# A nanobody against a spirochete HMA domain

An aspartate near the end of a helix sat in the middle of this site, with a lysine beside it and an arginine close by. It belonged to our target, an HMA domain-containing protein from unclassified Spirochaetota. Every structure and effect I describe came from computer prediction, not measurement.

The target: MGHCSGCDGNCSGESCDTHSHGDCGGCEDITLTIKNFSQEAGRASLKMLSRFTAVKKSRLSGNKLLFKLASPSEITRIKSFLKDKGIQLV

The starting nanobody: QVQLVESGGGLVQAGGSLRLSCAASGFLYNIIEMGWYRQAPGKEREFVAAIIVGGGNTYYADSVKGRFTISRDNAKNTVYLQMNSLKPEDTAVYYCAVEKPRGPGSFTDIEYWGQGTQVTVSS

The predicted pose of the binder on its target:
């Protein structure tokens, strides 16, 4: 069992990534699908996610935005921010 | 001729308050976001707060939620950051930022930055 106390930095930080074989139990794996995808929209979405410290390990796979979320309650605000910046989600 | 003029920084005791202002001039149209970033010595610049011009939605970094409030004067293209319950870790140069799209339908923004205003919080 690792030293993770949650996902606030431990799940994406050196202590979680380098120490624990168990997953940090507070992180959820999130997949959001970008409607009418373009590389510009994808890259912009990653930059937008960087404003949320609860978001870890964000990346694109095709038209999908993948990340770990340390605070599940933040998903509504994350989706709202993406939409406010013009990103369409499925 | 875009100009961002920041004011309101200074030295304050922990637990105190400051209000920052940023006046944007030279903009004609299409500002989508106004906000604040900060940079402490030896650290990268980090997001603090933003307001979306169209809908007025606000967004905050986790470290400042509940303590800082961003607001905008719709008539003046002026954004404010009310900073309450200040902590020594809030010590940084605070930068105003304004974003608009490079072109129609673009997700790549043009970013404009102020010169920064120092906030120092002593214990």
């Amino acid at each position: 069992m690792g030293h993770c106390s949650g996902c606030d930095g431990n799940c994406s930080g050196e202590s979680c990534d380098t120490h624990s074989h168990g997953d940090c139990g507070g992180c959820e794996d999130i997949t959001l699908t970008i409607k009418n995808f373009s590389q510009e929209a994808g890259r912009a979405s990653l930059k937008m996610l960087s404003r949320f410290t609860a978001v870890k390990k964000s990346r694109l796979s095709g038209n999908k935005l993948l990340f770990k979320l340390a605070s599940p309650s933040e998903i509504t605000r994350i989706k709202s921010f993406l939409k406010d910046k013009g990103i369409q989600l499925v | 001729q875009v100009q961002l003029v920041e004011s309101g920084g200074g030295l304050v005791q922990a637990g105190g308050s400051l209000r920052l202002s940023c006046a944007a001039s030279g903009f004609l149209y299409n500002i989508i976001e106004m906000g604040w970033y900060r940079q402490a010595p030896g650290k990268e610049r980090e997001f603090v707060a933003a307001i979306i011009v169209g809908g007025g939605n606000t967004y905050y970094a986790d470290s400042v939620k509940g303590r800082f409030t961003i607001s905008r004067d719709n008539a003046k293209n002026t954004v404010y950051l009310q900073m309450n319950s200040l902590k020594p870790e809030d010590t940084a140069v605070y930068y105003c930022a304004v974003e608009k799209p490079r072109g129609p339908g673009s997700f790549t923004d043009i970013e404009y930055w102020g010169q920064g205003t120092q906030v120092t919080v002593s214990s």

Numbering runs sequentially along each chain, and every swap was in the binder. Initially, CDR2 gathered around that aspartate, target Asp84. Binder Glu33 and Glu99 formed salt bridges with target Arg51 and Lys85, while Phe107 in CDR3 lay against target Glu40, Ala41, Ala44, Gly86 and Ile87.

## Asp84 and its basic neighbors

Due to tryptophan in place of Glu33, tyrosine in place of Thr58 and methionine in place of Phe107, the first candidate's predicted interaction was severely undermined. No reliable pose emerged. Glu33's charge and Phe107's ring were gone, and Thr58's backbone had bonded to target Arg77, so I cannot single out a culprit.

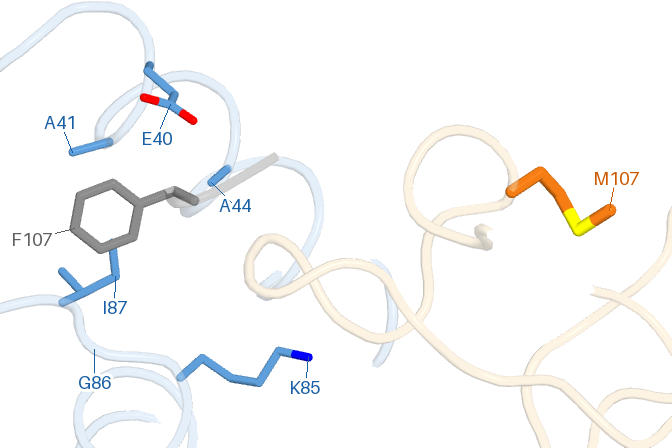
Methionine (orange) in place of Phe107 (gray), laid onto the earlier pose, with target residues including Glu40 and Ile87 in blue. Only one of the repeated predictions is pictured each time, with dashes for its possible hydrogen bonds; a bond that most other predictions lack is treated as absent in the text.

Predicted affinity with threonine in place of Gly55 stood above that of the start, making this candidate the current lead. The CDR2 glycine had made no lasting contact. Threonine hydrogen-bonded to target Asp84 and rested against it, probably helping because it offered both a hydroxyl and a little bulk.

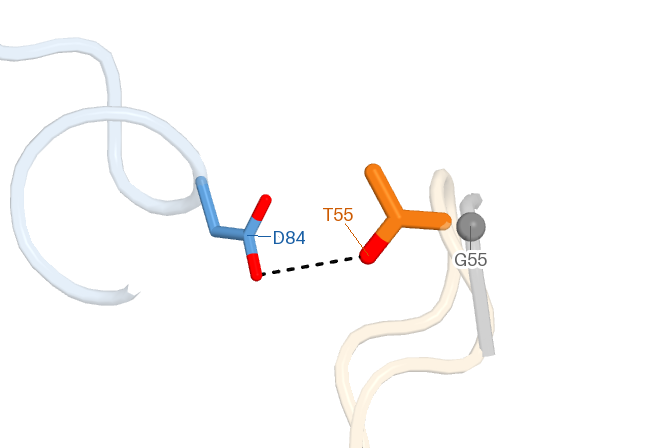
Threonine in place of Gly55, beside target Asp84.

Once lysine in place of Ala50, threonine in place of Tyr59 and arginine in place of Glu99 were introduced, the modelled interaction weakened sharply, leaving no dependable pose. Tyr59 had touched target Arg77, Phe81 and Asp84. Ala50 had grazed target Arg51 and Glu99 had paired with it, so the new positive charges may have been repelled.

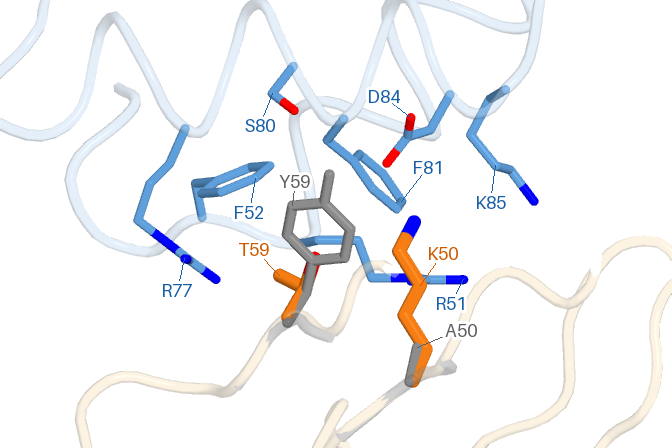
Threonine in place of Tyr59 and lysine in place of Ala50, laid onto the earlier pose near target Arg51 and Phe81.

Due to tyrosine in place of Glu33 and lysine in place of Phe107, predicted binding was badly undermined, and the binder's placement became uncertain. Tyrosine could not supply the charge for Glu33's salt bridges, and lysine presumably suited the largely nonpolar patch under Phe107 poorly.

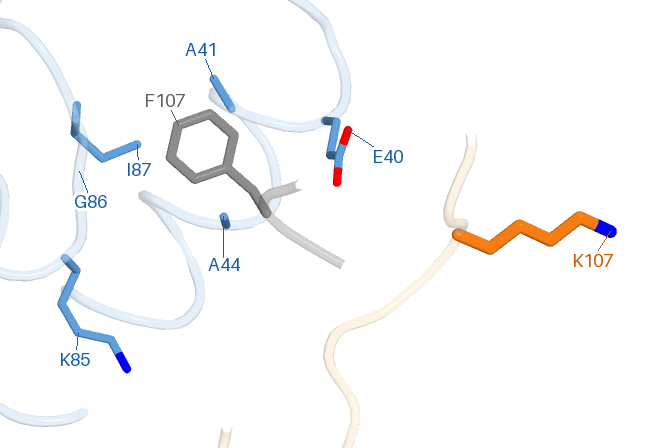
Lysine in place of Phe107, laid onto the earlier pose near target Glu40, Ala41 and Ile87.

## CDR3 and the Glu40 edge

Computed affinity with arginine in place of Gly103, threonine in place of Ser106 and serine in place of Asp109 stood above that of the current lead, and all three were carried forward. The contacts did not explain why. Position 103 had no steady partner either way, position 106's hydrogen bond to target Glu40 faded to a touch, and position 109 stopped brushing target Lys85. Binder Glu99 even lost its bridge to target Arg51.

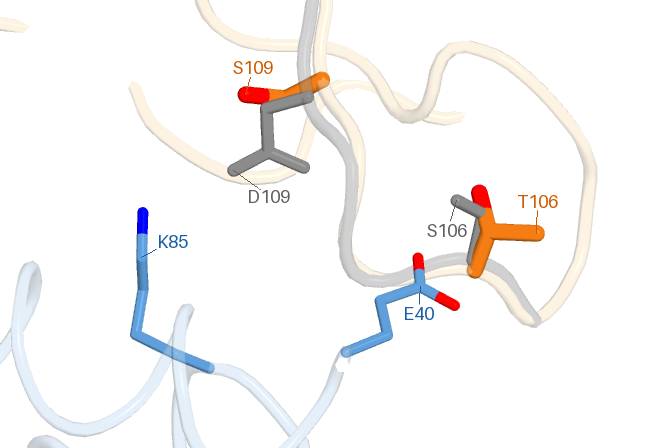
Threonine in place of Ser106 and serine in place of Asp109, with target Glu40 and Lys85.

Once serine in place of Thr55, proline in place of Phe107 and serine in place of Thr108 went in, the predicted interaction weakened. Ser55 still bonded to target Asp84, but neither it nor binder Asn57 packed there. Proline missed target Ala44 and Gly86, and position 108 shifted from target Glu40 to Lys85. Looser packing plausibly outweighed the new contact.

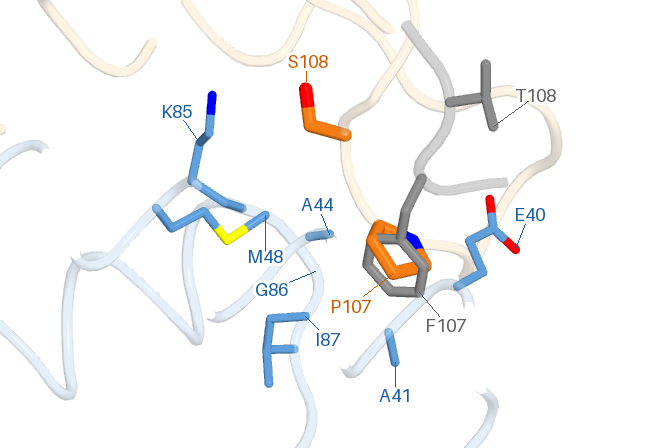
Proline in place of Phe107 and serine in place of Thr108, near target Glu40 and Lys85.

## The center of the site and the surrounding loops

Due to arginine in place of Ile52, the modelled interaction was drastically undermined, with no trustworthy pose. This CDR2 isoleucine had pressed against target Asp84. You might expect arginine to suit an aspartate, but it was probably too long for the space, and target Lys85 lay next door.

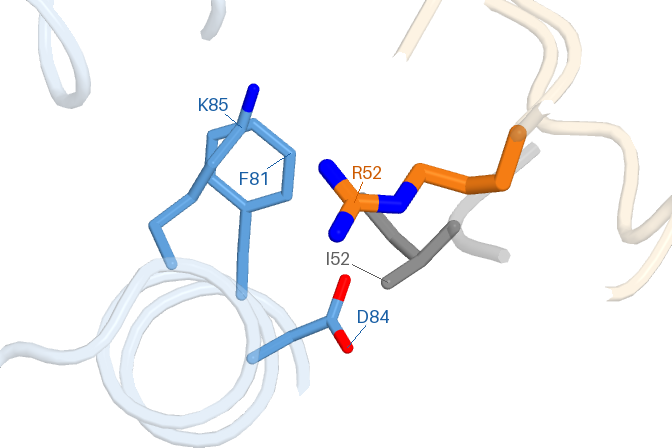
Arginine in place of Ile52, with target Phe81, Asp84 and Lys85.

Expected affinity with leucine in place of Arg102 stood roughly level with that of the current lead. Neither side chain engaged the target steadily from this CDR3 position, and arginine stayed.

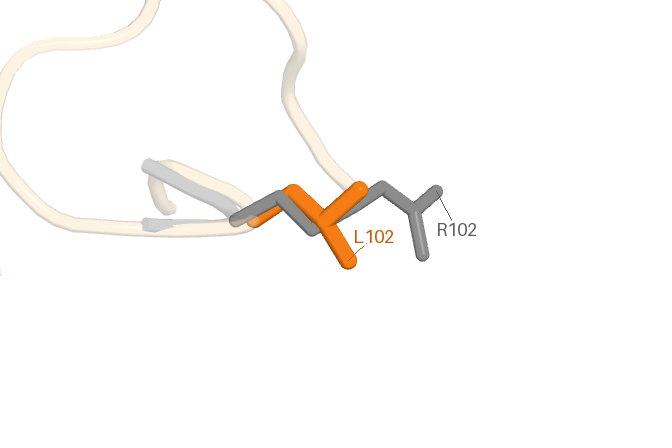
Leucine in place of Arg102, with no target residue near enough to draw.

Once valine in place of Glu33, aspartate in place of Tyr59 and aspartate in place of Glu99 were introduced, predicted binding weakened greatly, and no clear pose remained. Valine could form no salt bridges, and the shorter Asp99 may have fallen short of target Lys85. Position 59 lost the ring that had covered target Phe81 and put an acid near target Asp84.

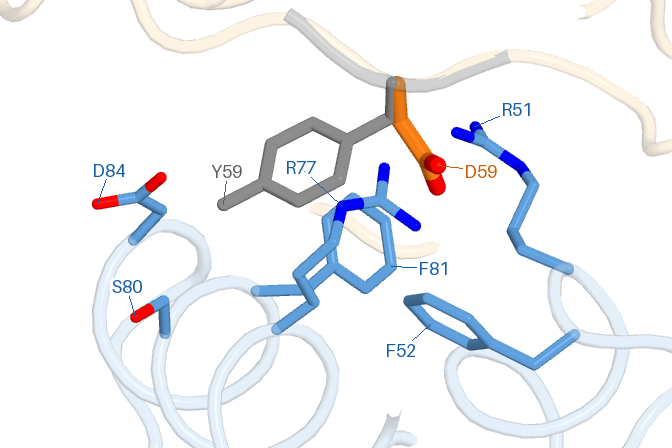
Aspartate in place of Tyr59, laid onto the earlier pose near target Phe81 and Asp84.

Due to tyrosine in place of Ile52, asparagine in place of Thr106 and valine in place of Phe107, the computed interaction was heavily undermined. This candidate could not be placed reliably. Thr106 had only skimmed target Glu40, so likelier causes were crowding at target Asp84 and valine's poor reach across Phe107's patch.

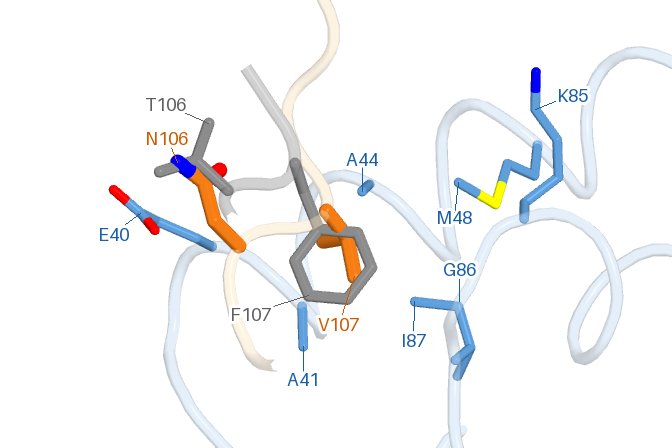
Valine in place of Phe107 and asparagine in place of Thr106, near target Glu40 and Ala44.

Predicted affinity with leucine in place of Ile32, methionine in place of Thr55 and tyrosine in place of Phe107 stood far below that of the current lead. Ile32 had hardly met target Lys85, methionine lacked the hydroxyl for target Asp84, and tyrosine added one to a well-packed ring. Without a credible pose, the cause remained open.

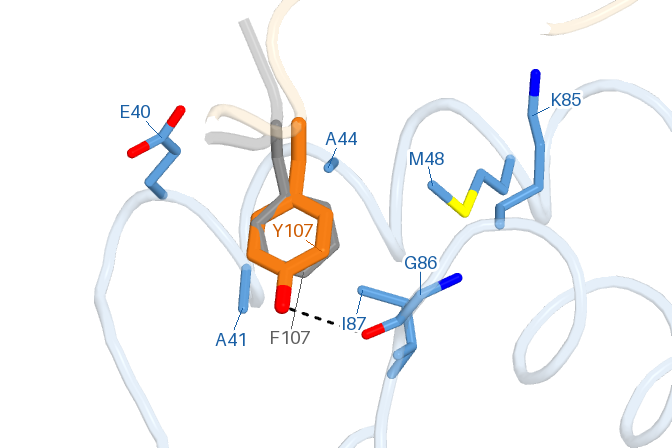
Tyrosine in place of Phe107, near target Glu40, Ala44 and Gly86.

Once threonine in place of Glu33 and valine in place of Ile52 went in, the modelled interaction weakened severely, and the pose was unresolved. Valine merely trimmed the side chain lying against target Asp84, so I suspect the loss of the CDR1 acid that had bridged target Arg51 and Lys85.

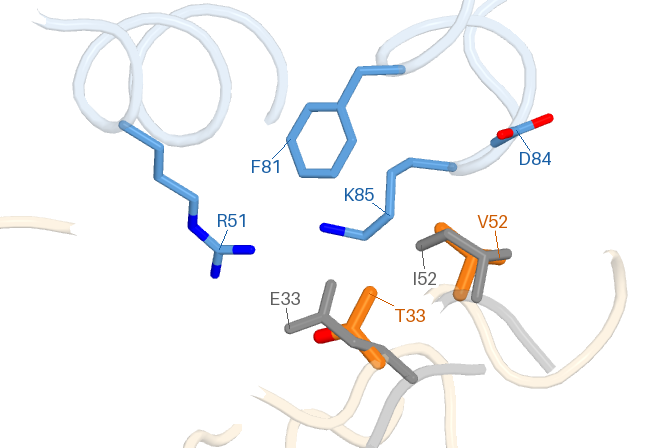
Threonine in place of Glu33 and valine in place of Ile52, with target Arg51, Asp84 and Lys85.

With serine in place of Tyr29, the predicted interaction was essentially undisturbed. This CDR1 position had no consistent target partner before or after, and the swap was not kept.

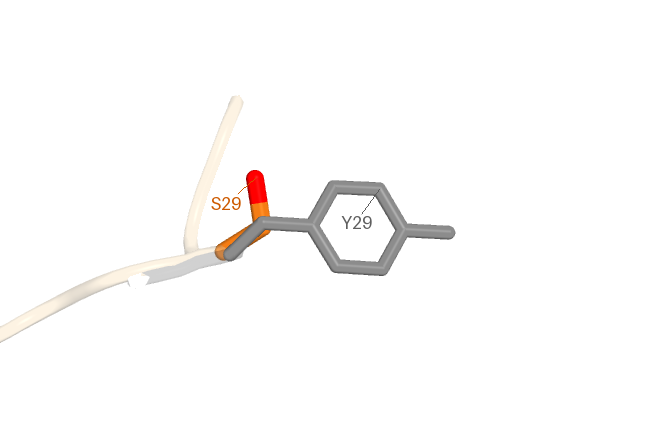
Serine in place of Tyr29, with no target residue close enough to show.

## The CDR3 and CDR2 contact surfaces

Computed affinity with glutamate in place of Thr108 and tyrosine in place of Glu111 stood above that of the current lead, and both swaps were kept. Position 108 gave up hydrogen bonding to target Glu40 for a glancing contact, while position 111 went from brushing target Lys47 to brushing Arg51 and Lys85. Such faint contacts left the gain unexplained.

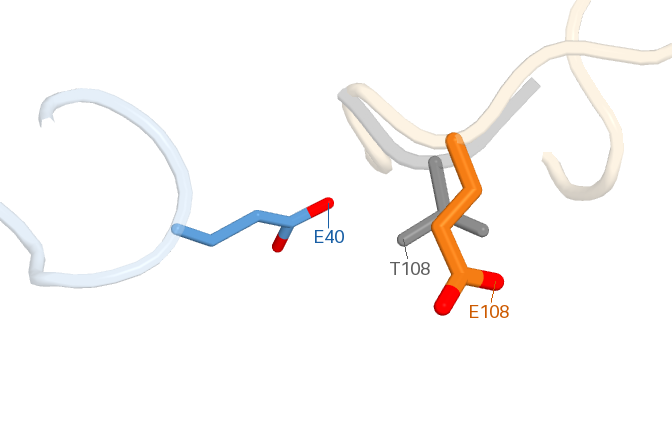
Glutamate in place of Thr108, beside target Glu40.

Once tyrosine in place of Ile52 and serine in place of Thr55 were introduced, predicted binding weakened steeply. Yet Tyr52 lay against target Phe81, Asp84 and Lys85, hydrogen-bonding to the last. Binder Tyr59 gained packing against Asp84, while Ser55 kept only its hydrogen bond there. Extra contacts did not guarantee a better fit: the ring may have strained a snug arrangement, or threonine's methyl may have been missed.

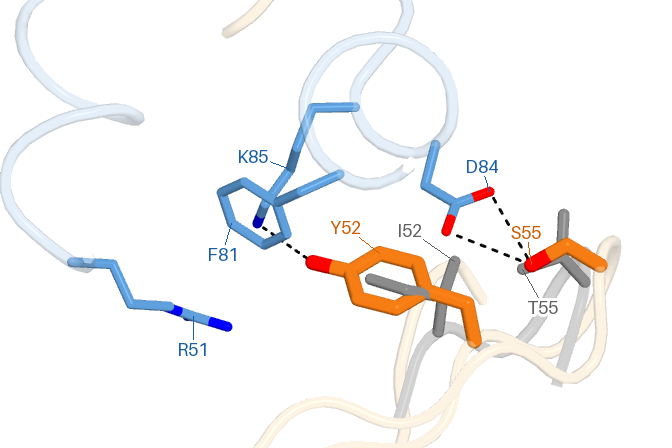
Tyrosine in place of Ile52 and serine in place of Thr55, with target Phe81, Asp84 and Lys85.

Due to valine in place of Ile52 and tyrosine in place of Phe107, the modelled interaction was undermined. Valine still met target Asp84, and tyrosine covered most of the old patch while bonding to the backbone of target Gly86, so the contacts gave no clear reason. The surviving pose suggested that companion swaps had contributed when each appeared earlier.

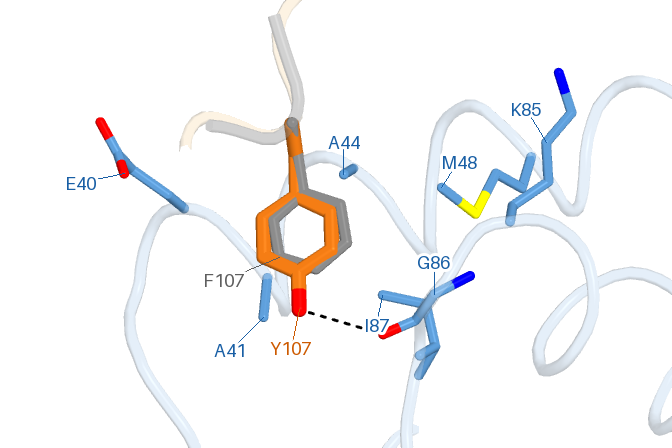
Tyrosine in place of Phe107, among target Ala41, Gly86 and Ile87.

Expected affinity with tryptophan in place of Glu33, lysine in place of Ile52 and asparagine in place of Thr55 stood far below that of the current lead. No convincing pose formed. This candidate removed an acid and added a base near target Lys85, while changing side chains that had fitted against target Asp84; either could have hurt.

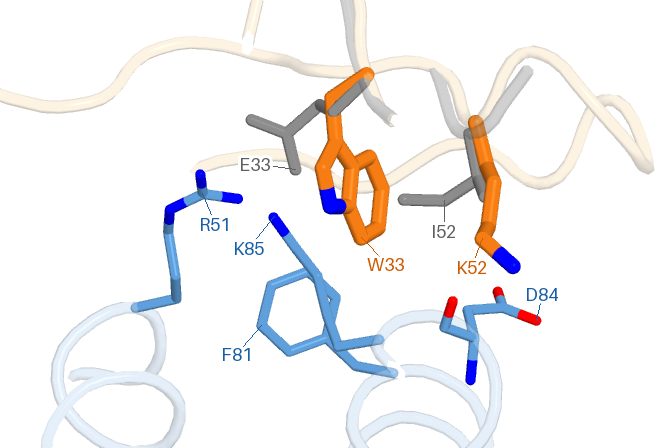
Tryptophan in place of Glu33 and lysine in place of Ile52, laid onto the earlier pose near target Arg51, Asp84 and Lys85.

Once asparagine in place of Thr55 and proline in place of Phe107 went in, the predicted interaction weakened greatly. Asn55 bonded to target Asp84, but neither it nor binder Asn57 nestled against it. Proline reached only target Glu40 and Ala41, and binder Glu108 came near Glu40, possibly adding repulsion to the lost packing.

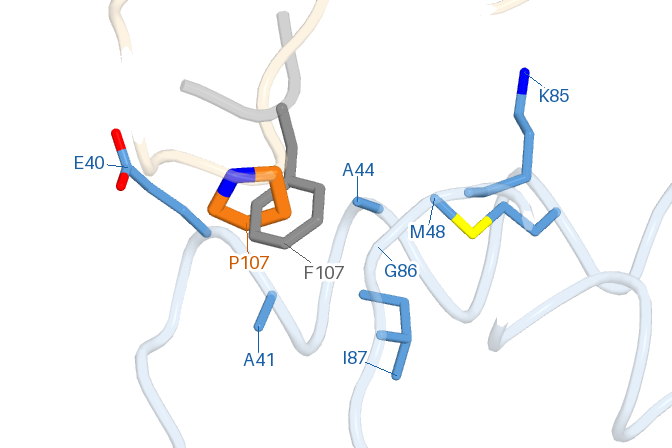
Proline in place of Phe107, near target Glu40 and Ala41.

## The whole interface

The best design carried threonine in place of Gly55, arginine in place of Gly103, threonine in place of Ser106, glutamate in place of Thr108, serine in place of Asp109 and tyrosine in place of Glu111. It was predicted to bind far better than the start, through a confidently modelled interface.

Its sequence: QVQLVESGGGLVQAGGSLRLSCAASGFLYNIIEMGWYRQAPGKEREFVAAIIVGTGNTYYADSVKGRFTISRDNAKNTVYLQMNSLKPEDTAVYYCAVEKPRRPGTFESIYYWGQGTQVTVSS

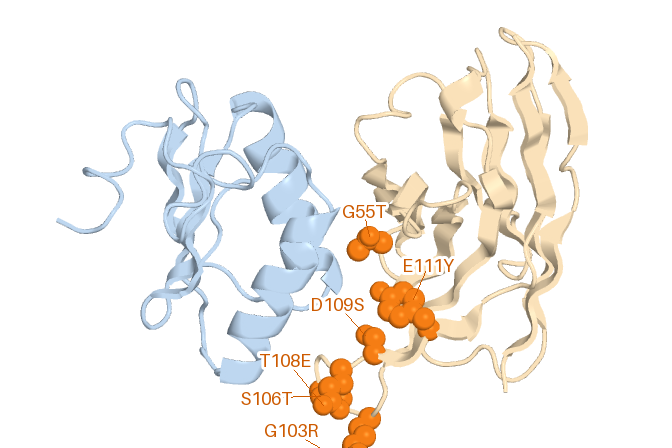
The final complex, with the target pale blue, the binder pale orange and side chains changed from the start as orange spheres.

So what did this target want? The predictions favored acids facing target Arg51 and Lys85, with binder Glu33 bridging both and Glu99 holding Lys85. Around target Asp84, they favored a compact hydrophobic Ile52, a Thr55 that both bonded and packed, and hydrogen bonds from Asn57 and Tyr59, whose ring also covered target Phe81. On the patch around target Ala41, Ala44 and Ile87, they favored the binder's flat, nonpolar Phe107. Of these binder positions, only 52 and 55 were tested alone.

The predictions argued against losing those acids, bringing bulk or positive charge to position 52, or replacing the rings at 59 and 107. They left more freedom at positions 29 and 102 and among the loosely engaged CDR3 residues around Phe107.